The target was the bacterial TrpR-like protein YerC/YecD: MNWKNEKLKNLAKAFSVLKTPHDIANFLRDLCTLDELEEMSNRWQAVLLLNQGKTYREVAKITKLSTTTITRIAHWLEHGEDGYKKALENLRK

The starting antibody Fv, numbered sequentially along each chain, was: VH: QVQLQETGGGLVQPGASMKLSCKASGFTSLIIGFYWVRQRPGQGLEWVAWILTQDDLKDYNDKVKGRATITRDTSSNTAYLQMSSLTSEDTAVYYCARVQRIHYYWGQGTTVTVSS VL: DIVLTQTPLTLPVSPGQRATISCRASQSLQFGDDDLLQWYQQKPGQPPKLLVYWGSRLHSGVPARFSGSGSGTDFTLTIHPVEPEDFATYFCQQSFDDPSTFGGGTKLEIK

Here is the predicted structure of the unmutated complex.
Amino acid sequence: MNWKNEKLKNLAKAFSVLKTPHDIANFLRDLCTLDELEEMSNRWQAVLLLNQGKTYREVAKITKLSTTTITRIAHWLEHGEDGYKKALENLRK
Amino acid sequence: QVQLQETGGGLVQPGASMKLSCKASGFTSLIIGFYWVRQRPGQGLEWVAWILTQDDLKDYNDKVKGRATITRDTSSNTAYLQMSSLTSEDTAVYYCARVQRIHYYWGQGTTVTVSS
Amino acid sequence: DIVLTQTPLTLPVSPGQRATISCRASQSLQFGDDDLLQWYQQKPGQPPKLLVYWGSRLHSGVPARFSGSGSGTDFTLTIHPVEPEDFATYFCQQSFDDPSTFGGGTKLEIK
């Protein structure tokens, strides 16, 4: 149980009991600054674009993320903890 | 085990239209991108069109822009490529591909022959 | 568009020997710490199969006799030792910028 400490488990539990995108968005707004929300939103957009085959330079233009952030996302898509993979598999649309 | 199956190839006359289909199976996600790539006789690969599921993003190779339409049906995991005003330069094997993360996964191809 | 130039166009080799195939890009494919260049193998009548991604990473299930190297604009696919099933056409592909483009191919032939 290295990086999955008790504080992280409690946070993850909170997400797991929220049932709608509306409720999750409100929770994120309470939890995060607007800058933090924007960054996380851009990172998720990069996941979606990379998973669909968009070239890296175009992903950078669309998301305005740094090259380091985009390559990290790509590496975690390929070799991470499967969090992105699971979310992508469960999305409809 | 991901599979892509192209259909709709065959012999067509110059000036005619065609509609190719690519059915994807074995995917667990509906968030996918579809690519049409063709290979003319004795030549290399050339992308033709792509469509992403997010934000209705799509684009076309300049050689087919104005006479090609790429669409998809999410409910059946099928992508379509429709082209009009066909010429002999459109004769090729047309592959459908999807990208999962950073890798292309390809179908078996469907052959289109444009001949009078 | 990024042009990928492969050399040689045809490479005759005998089984057991080393094959070396080059791909040169018209501009650098380095994005952060990664080189966004892939290698594919295509046999007649079959779709392409991925061998190497990000310049040097071997795709799952690809034999260790395949390796990719190089960076920036100059990339190499090496096959050592060449096996009978390796006689095919090989091409590079870039994922750096739109449109994604392919090299013209190198045909590996029995000598």
């Amino acid at each position: 149980m290295n990086w999955k400490n008790e504080k992280l488990k409690n946070l993850a539990k909170a997400f797991s009991v929220l049932k709608t995108p509306h409720d999750i968005a409100n929770f994120l707004r309470d939890l995060c600054t607007l800058d933090e929300l924007e960054e996380m939103s851009n990172r998720w957009q990069a996941v979606l674009l990379l998973n669909q085959g968009k070239t890296y330079r175009e992903v950078a233009k669309i998301t305005k993320l740094s090259t380091t952030t985009i390559t990290r996302i790509a590496h975690w898509l390929e070799h991470g903890e499967d969090g992105y993979k699971k979310a992508l598999e469960n999305l409809r649309k | 085990q991901v599979q892509l199956q192209e259909t709709g190839g065959g012999l067509v006359q110059p000036g005619a239209s065609m509609k190719l289909s690519c059915k994807a199976s074995g995917f667990t996600s509906l968030i996918i991108g579809f690519y049409w790539v063709r290979q003319r006789p004795g030549q290399g690969l050339e992308w033709v069109a792509w469509i992403l599921t997010q934000d209705d993003l799509k684009d076309y190779n300049d050689k087919v822009k104005g006479r090609a339409t790429i669409t998809r049906d999410t409910s059946s995991n099928t992508a379509y490529l429709q082209m009009s005003s066909l010429t002999s330069e459109d004769t090729a094997v047309y592959y459908c591909a999807r990208v999962q993360r950073i890798h292309y996964y390809w179908g078996q191809g469907t052959t289109v022959t444009v001949s009078s | 568009d990024i042009v990928l130039t492969q050399t040689p166009l045809t490479l005759p080799v005998s089984p057991g020997q080393r094959a070396t195939i080059s791909c040169r890009a018209s501009q650098s494919l380095q994005f952060g710490d990664d080189d966004l260049l892939q290698w594919y193998q295509q046999k007649p009548g079959q779709p392409p199969k991925l061998l190497v991604y990000w310049g040097s990473r071997l795709h799952s299930g690809v034999p260790a006799r395949f390796s990719g190297s190089g960076s920036g604009t100059d990339f190499t696919l090496t096959i050592h030792p060449v096996e009978p099933e390796d006689f095919a056409t090989y091409f590079c592909q870039q994922s750096f910028d739109d449109p994604s483009t392919f090299g013209g191919g190198t045909k590996l032939e029995i000598k």

Every structure and effect here comes from computer predictions of the complex rather than from measurement.

The first mutant carried VH I32V and T53S. VH Ile32 had grazed target Gln52, to which the VH Thr53 backbone was hydrogen-bonded. In this mutant, the predicted interaction was strengthened, and it became the parent sequence. The serine kept the backbone bond and added one from its side chain, a plausible reason, although the valine may have contributed.

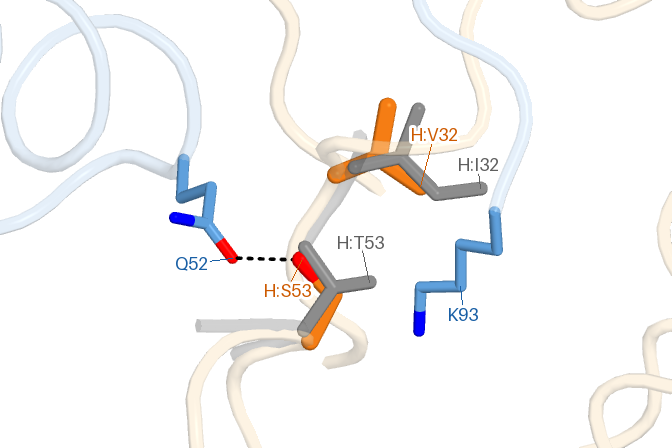
VH T53S and I32V, old side chains gray and new ones orange, with target Gln52 and Lys93 in blue. Here and below, any dashes link polar atoms that lie close in one sampled model; some don't hold up in repeat predictions, and the text doesn't count them.

Next came VH S29I and VL D97Q. The serine had bonded to the backbone of target Leu88; the aspartate lay against target Arg57, near the like-charged Glu58. By the model's reckoning, this mutant bound about as well as the parent sequence, which was retained. The isoleucine met target Leu88 and Glu89, and the glutamine hydrogen-bonded to Arg57, but packing lost elsewhere may have offset these gains.

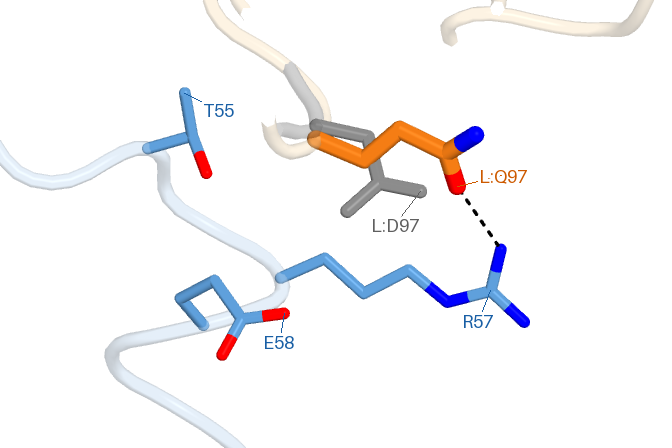
VL D97Q with target Thr55, Arg57 and Glu58.

VH L52F was combined with VL F31Y and D98Y. The leucine had touched target Gln52, the phenylalanine covered target Tyr56, Arg57, Thr67, Ile70 and Thr71, and the aspartate formed a salt bridge with target Lys54. The mutant showed greatly reduced predicted binding. No reliable pose emerged, so crowding and the missing charge are only possible explanations.

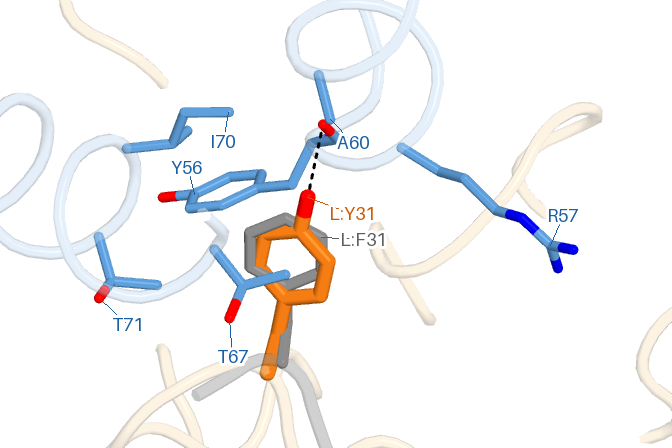
VL F31Y with target Tyr56, Arg57 and Ile70.

VH Y35Q and R101Q came with VL S95T. The tyrosine had bonded to the target backbone at Gln52 and Gly53, the arginine paired with target Glu78, and the serine shared a backbone bond with target Tyr56. This mutant was predicted to lose much of its affinity. Its placement was uncertain, but glutamine may be too short to reach where tyrosine did.

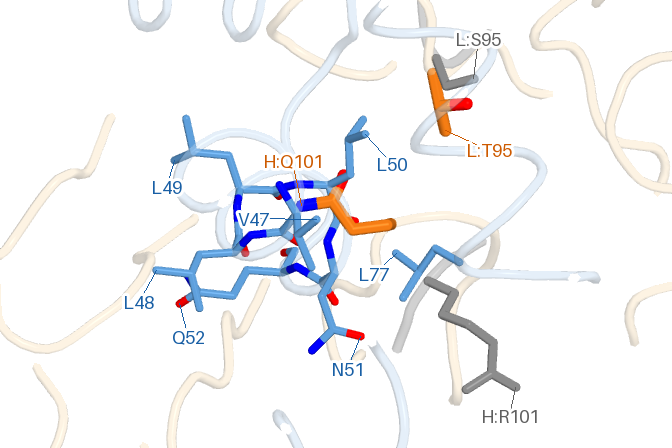
VH R101Q and VL S95T, overlaid on the parent pose, with target Asn51, Gln52 and Leu77.

Then came VH I31M and G33H with VL W54V. The isoleucine had contacted target Gln52, Leu88 and Leu91, the glycine skimmed Gln52, and the tryptophan bonded to target Tyr56 while covering Ala74 and His75. The modelled mutant engaged the target far less strongly than the parent sequence did. It could not be placed reliably; perhaps valine left the tryptophan's broad footprint unfilled.

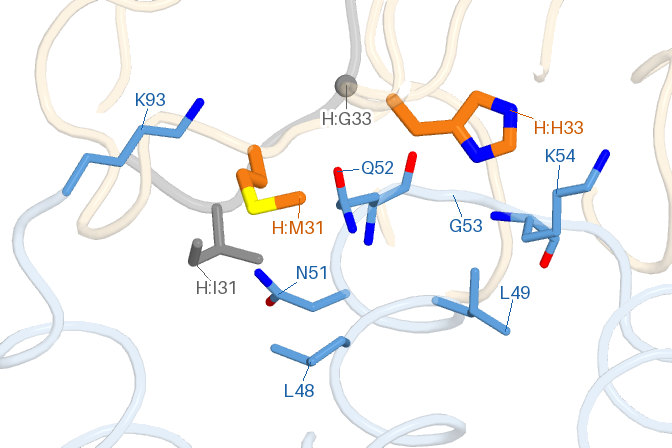
VH I31M and G33H, overlaid on the parent pose, with target Asn51 and Gln52.

VH S29R and V99F with VL F31L changed the serine bonded to target Leu88, a valine against target Gln52 and Gly53, and the ring beside target Tyr56. The predicted interaction was greatly weakened. With no dependable structure, one can only suspect that phenylalanine was too large at VH 99, or leucine too small at VL 31.

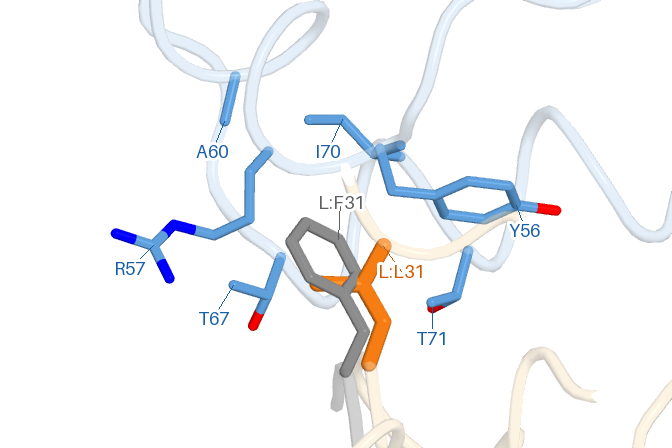
VL F31L, overlaid on the parent pose, with target Tyr56, Arg57 and Ile70.

VH V99A and R101G with VL R57S revisited that valine. VH Arg101 had paired with target Glu78 but sat near the positive Lys85, while VL Arg57 brushed target His75 and His79. By the model's reckoning, this was a stronger binder, and it became the parent sequence. The alanine still touched target Gln52, the glycine kept a backbone bond to Asn51, and the serine made no lasting contact. Relief of crowding or repulsion may have outweighed the lost salt bridge, though no replacement was tested alone.

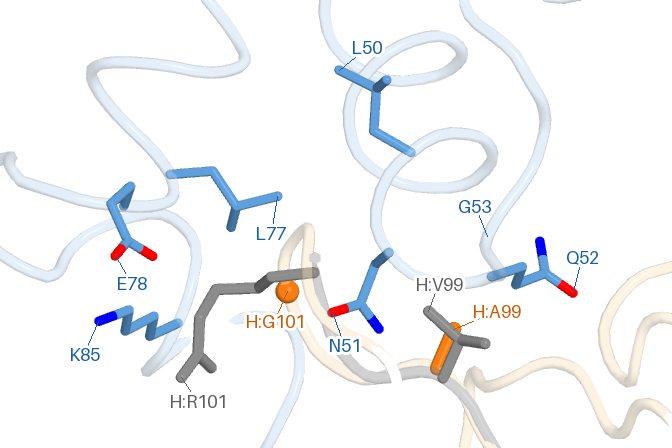
VH R101G and V99A with target Asn51, Gln52, Glu78 and Lys85.

VH I31V and Y35I with VL S95A altered residues hydrogen-bonded, respectively, to target Asn51, to Gln52 and Gly53, and to Tyr56. The mutant showed sharply reduced computed binding. The alanine preserved its backbone bond, but neither new VH residue held the target, suggesting that the shorter side chains had loosened this loop's grip.

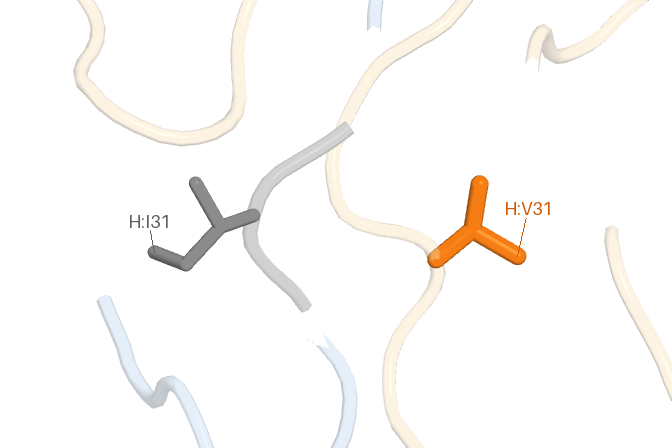
VH I31V, with the parent overlaid on the new pose and no target residue within drawing range.

VH Y35K with VL W54S and D97E replaced the same tyrosine, the tryptophan over target Ala74 and His75, and an aspartate paired with target Arg57. The mutant lost a great deal of predicted affinity. Its pose was unresolved, but since glutamate preserves the charge, removal of the aromatic rings seems the likelier cause.

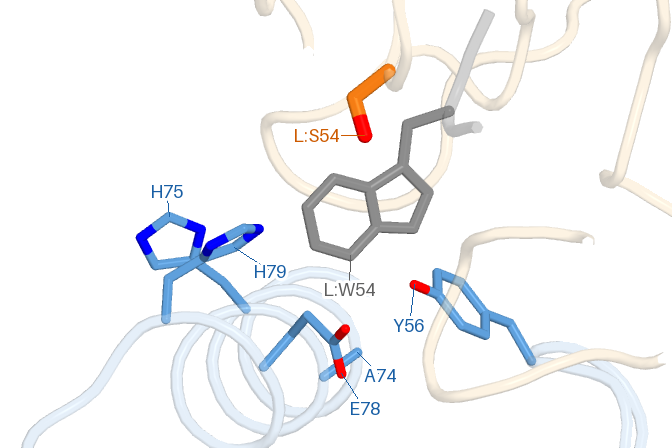
VL W54S with target Tyr56, Ala74 and His75.

VH A99N and Q100S were joined by VL G32N. The alanine had rested on target Gln52, the glutamine grazed target Asn51, and the glycine skimmed target Thr67 and Thr71. This mutant was predicted to engage the target far less strongly than the parent sequence. There were no trustworthy contacts to explain why.

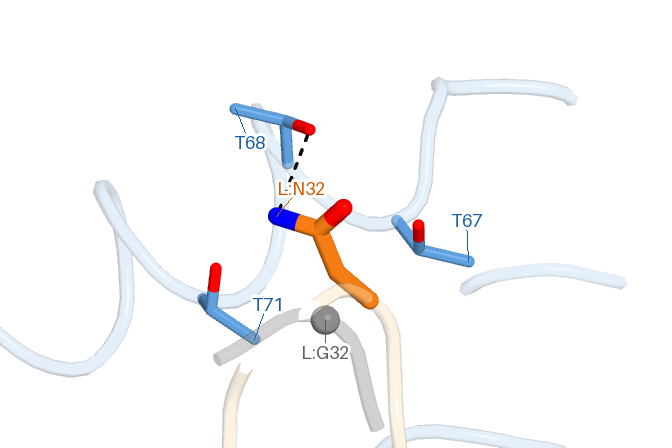
VL G32N with target Thr67, Thr68 and Thr71.

VH S53R and Y104W with VL S95E changed residues bonded to target Gln52, Gly53 and Tyr56, respectively. Here the computed interaction was severely weakened. No clear pose formed; all three side chains grew, possibly preventing a close approach to the target.

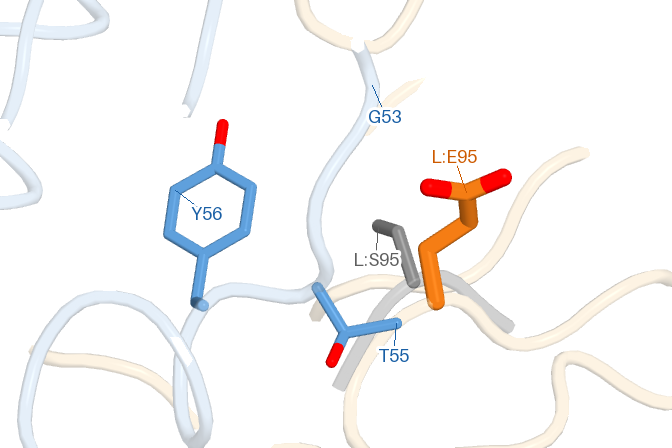
VL S95E, overlaid on the parent pose, with target Gly53, Thr55 and Tyr56.

VH T28K and V32L came with VL D34L. The threonine had touched target Glu89, the valine brushed target Asn51 and Gln52, and the aspartate lay on target Thr71 and bonded to His75. The model rated this mutant a stronger binder, making it the parent sequence. VL Leu34 now lay against target Tyr56, Thr71 and His75, whose rings and methyl group plausibly suit a nonpolar partner. VH Lys28 rested on the oppositely charged target Glu89, while VH Leu32 remained marginal. New bonds linked VL Asp33 to target His75 and VH Gly33 to target Gln52, although VH Ile31 and His103 lost theirs. The credit belongs to the set.

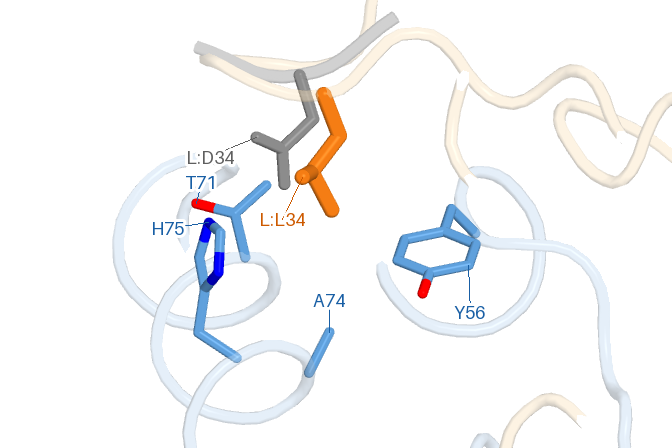
VL D34L with target Tyr56, Thr71 and His75.

VH S53F and Y104F with VL S100D replaced the hydroxyl-bearing partners of target Gln52 and Gly53, plus a serine at the edge of target Thr55. The mutant showed much poorer predicted binding. Its geometry was uncertain, but phenylalanine cannot supply either hydroxyl bond, which may explain the loss.

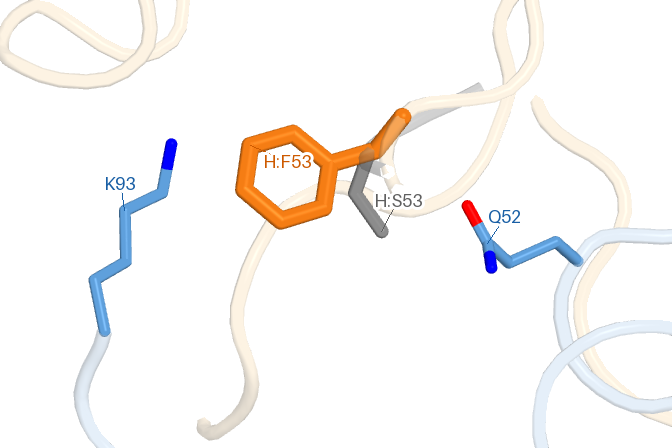
VH S53F, overlaid on the parent pose, with target Gln52 and Lys93.

VH G33P with VL L36E and W54Q changed the glycine bonded to target Gln52 and both a leucine and a tryptophan contacting target Tyr56. Expected affinity fell steeply, and no convincing pose remained. Proline may have distorted the loop, or the polar replacements may have suited the target's ring poorly.

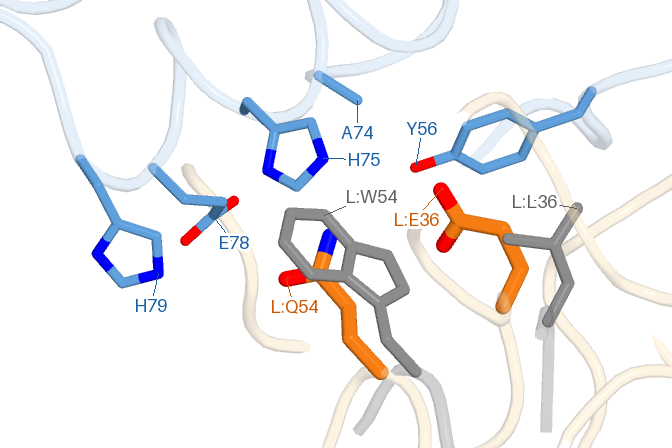
VL W54Q and L36E, overlaid on the parent pose, with target Tyr56 and His75.

VH L52K accompanied VL Q27E and L34M. The VH leucine had leaned on target Gln52, the glutamine grazed target Arg57, and the VL leucine covered target Tyr56, Thr71 and His75. In the prediction, this mutant engaged the target much less strongly than the parent sequence. Partly burying a lysine could be costly, though no reliable structure confirmed that.

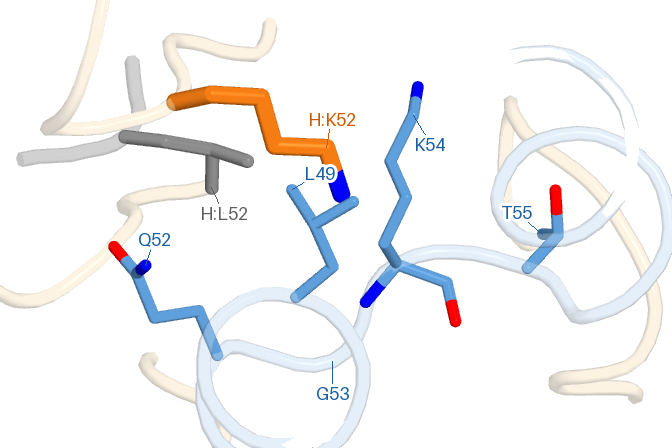
VH L52K, overlaid on the parent pose, with target Gln52 and Lys54.

VH I31T and G101E changed an isoleucine against target Leu91 and the glycine bonded to target Asn51. The predicted interaction was weakened. The threonine still reached Leu91, and the glutamate formed a salt bridge with target Lys85 but approached the negative Glu89. Repulsion, or poorer nonpolar packing by threonine, may have outweighed the new pairing.

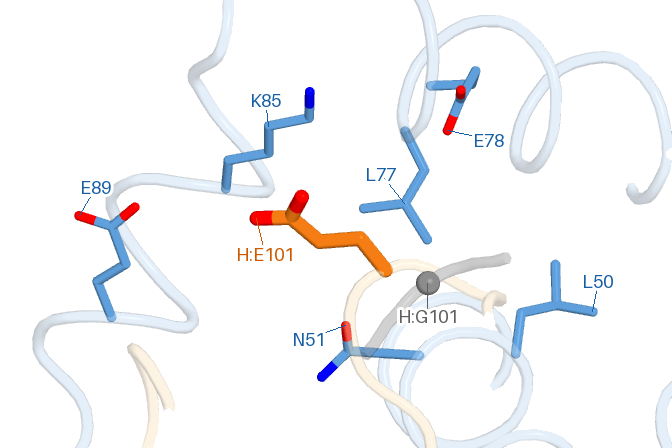
VH G101E with target Asn51, Lys85 and Glu89.

VH G33L and Y35K replaced the glycine bonded to target Gln52 and the tyrosine holding the Gln52 and Gly53 backbone. By the model's reckoning, this was a weaker binder than the parent sequence. The leucine touched Gln52 and the lysine still bonded to Gly53, but VH 33, 35 and 53 all lost their hydrogen bonds to Gln52, the likely cause.

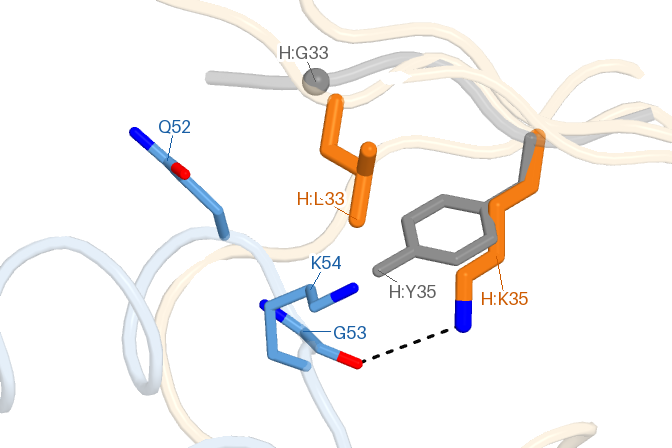
VH Y35K and G33L with target Gln52, Gly53 and Lys54.

The best design therefore carried VH T28K, I32L, T53S, V99A and R101G, with VL D34L and R57S. It was predicted to bind far better than the starting antibody, with moderate confidence in its interface.

Its sequence was: VH: QVQLQETGGGLVQPGASMKLSCKASGFKSLILGFYWVRQRPGQGLEWVAWILSQDDLKDYNDKVKGRATITRDTSSNTAYLQMSSLTSEDTAVYYCARAQGIHYYWGQGTTVTVSS VL: DIVLTQTPLTLPVSPGQRATISCRASQSLQFGDLDLLQWYQQKPGQPPKLLVYWGSSLHSGVPARFSGSGSGTDFTLTIHPVEPEDFATYFCQQSFDDPSTFGGGTKLEIK

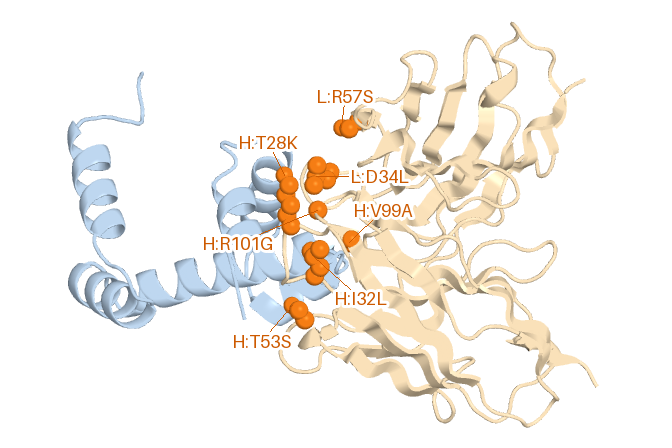
The final complex, target pale blue and binder pale orange, with side chains changed from the start as orange spheres.

So what did this target want? Because replacements came in groups, each preference is an inference. The predictions favored hydrogen bonds to target Asn51, Gln52 and Gly53, supplied by VH Tyr35, Ser53 and Tyr104 and the backbones of VH Gly33 and Gly101, with a small alanine at VH 99. Around target Tyr56, Thr71 and His75, they favored aromatic and nonpolar side chains: VL Phe31, Leu34, Leu36 and Trp54. They also kept VL Asp97 and Asp98 facing target Arg57 and Lys54, and VH Ile31 against target Leu91. They disfavored combinations that removed those aromatic rings, put bulk at VH 33, 53 or 99, or placed charges at packing positions such as VH 52 and VL 36.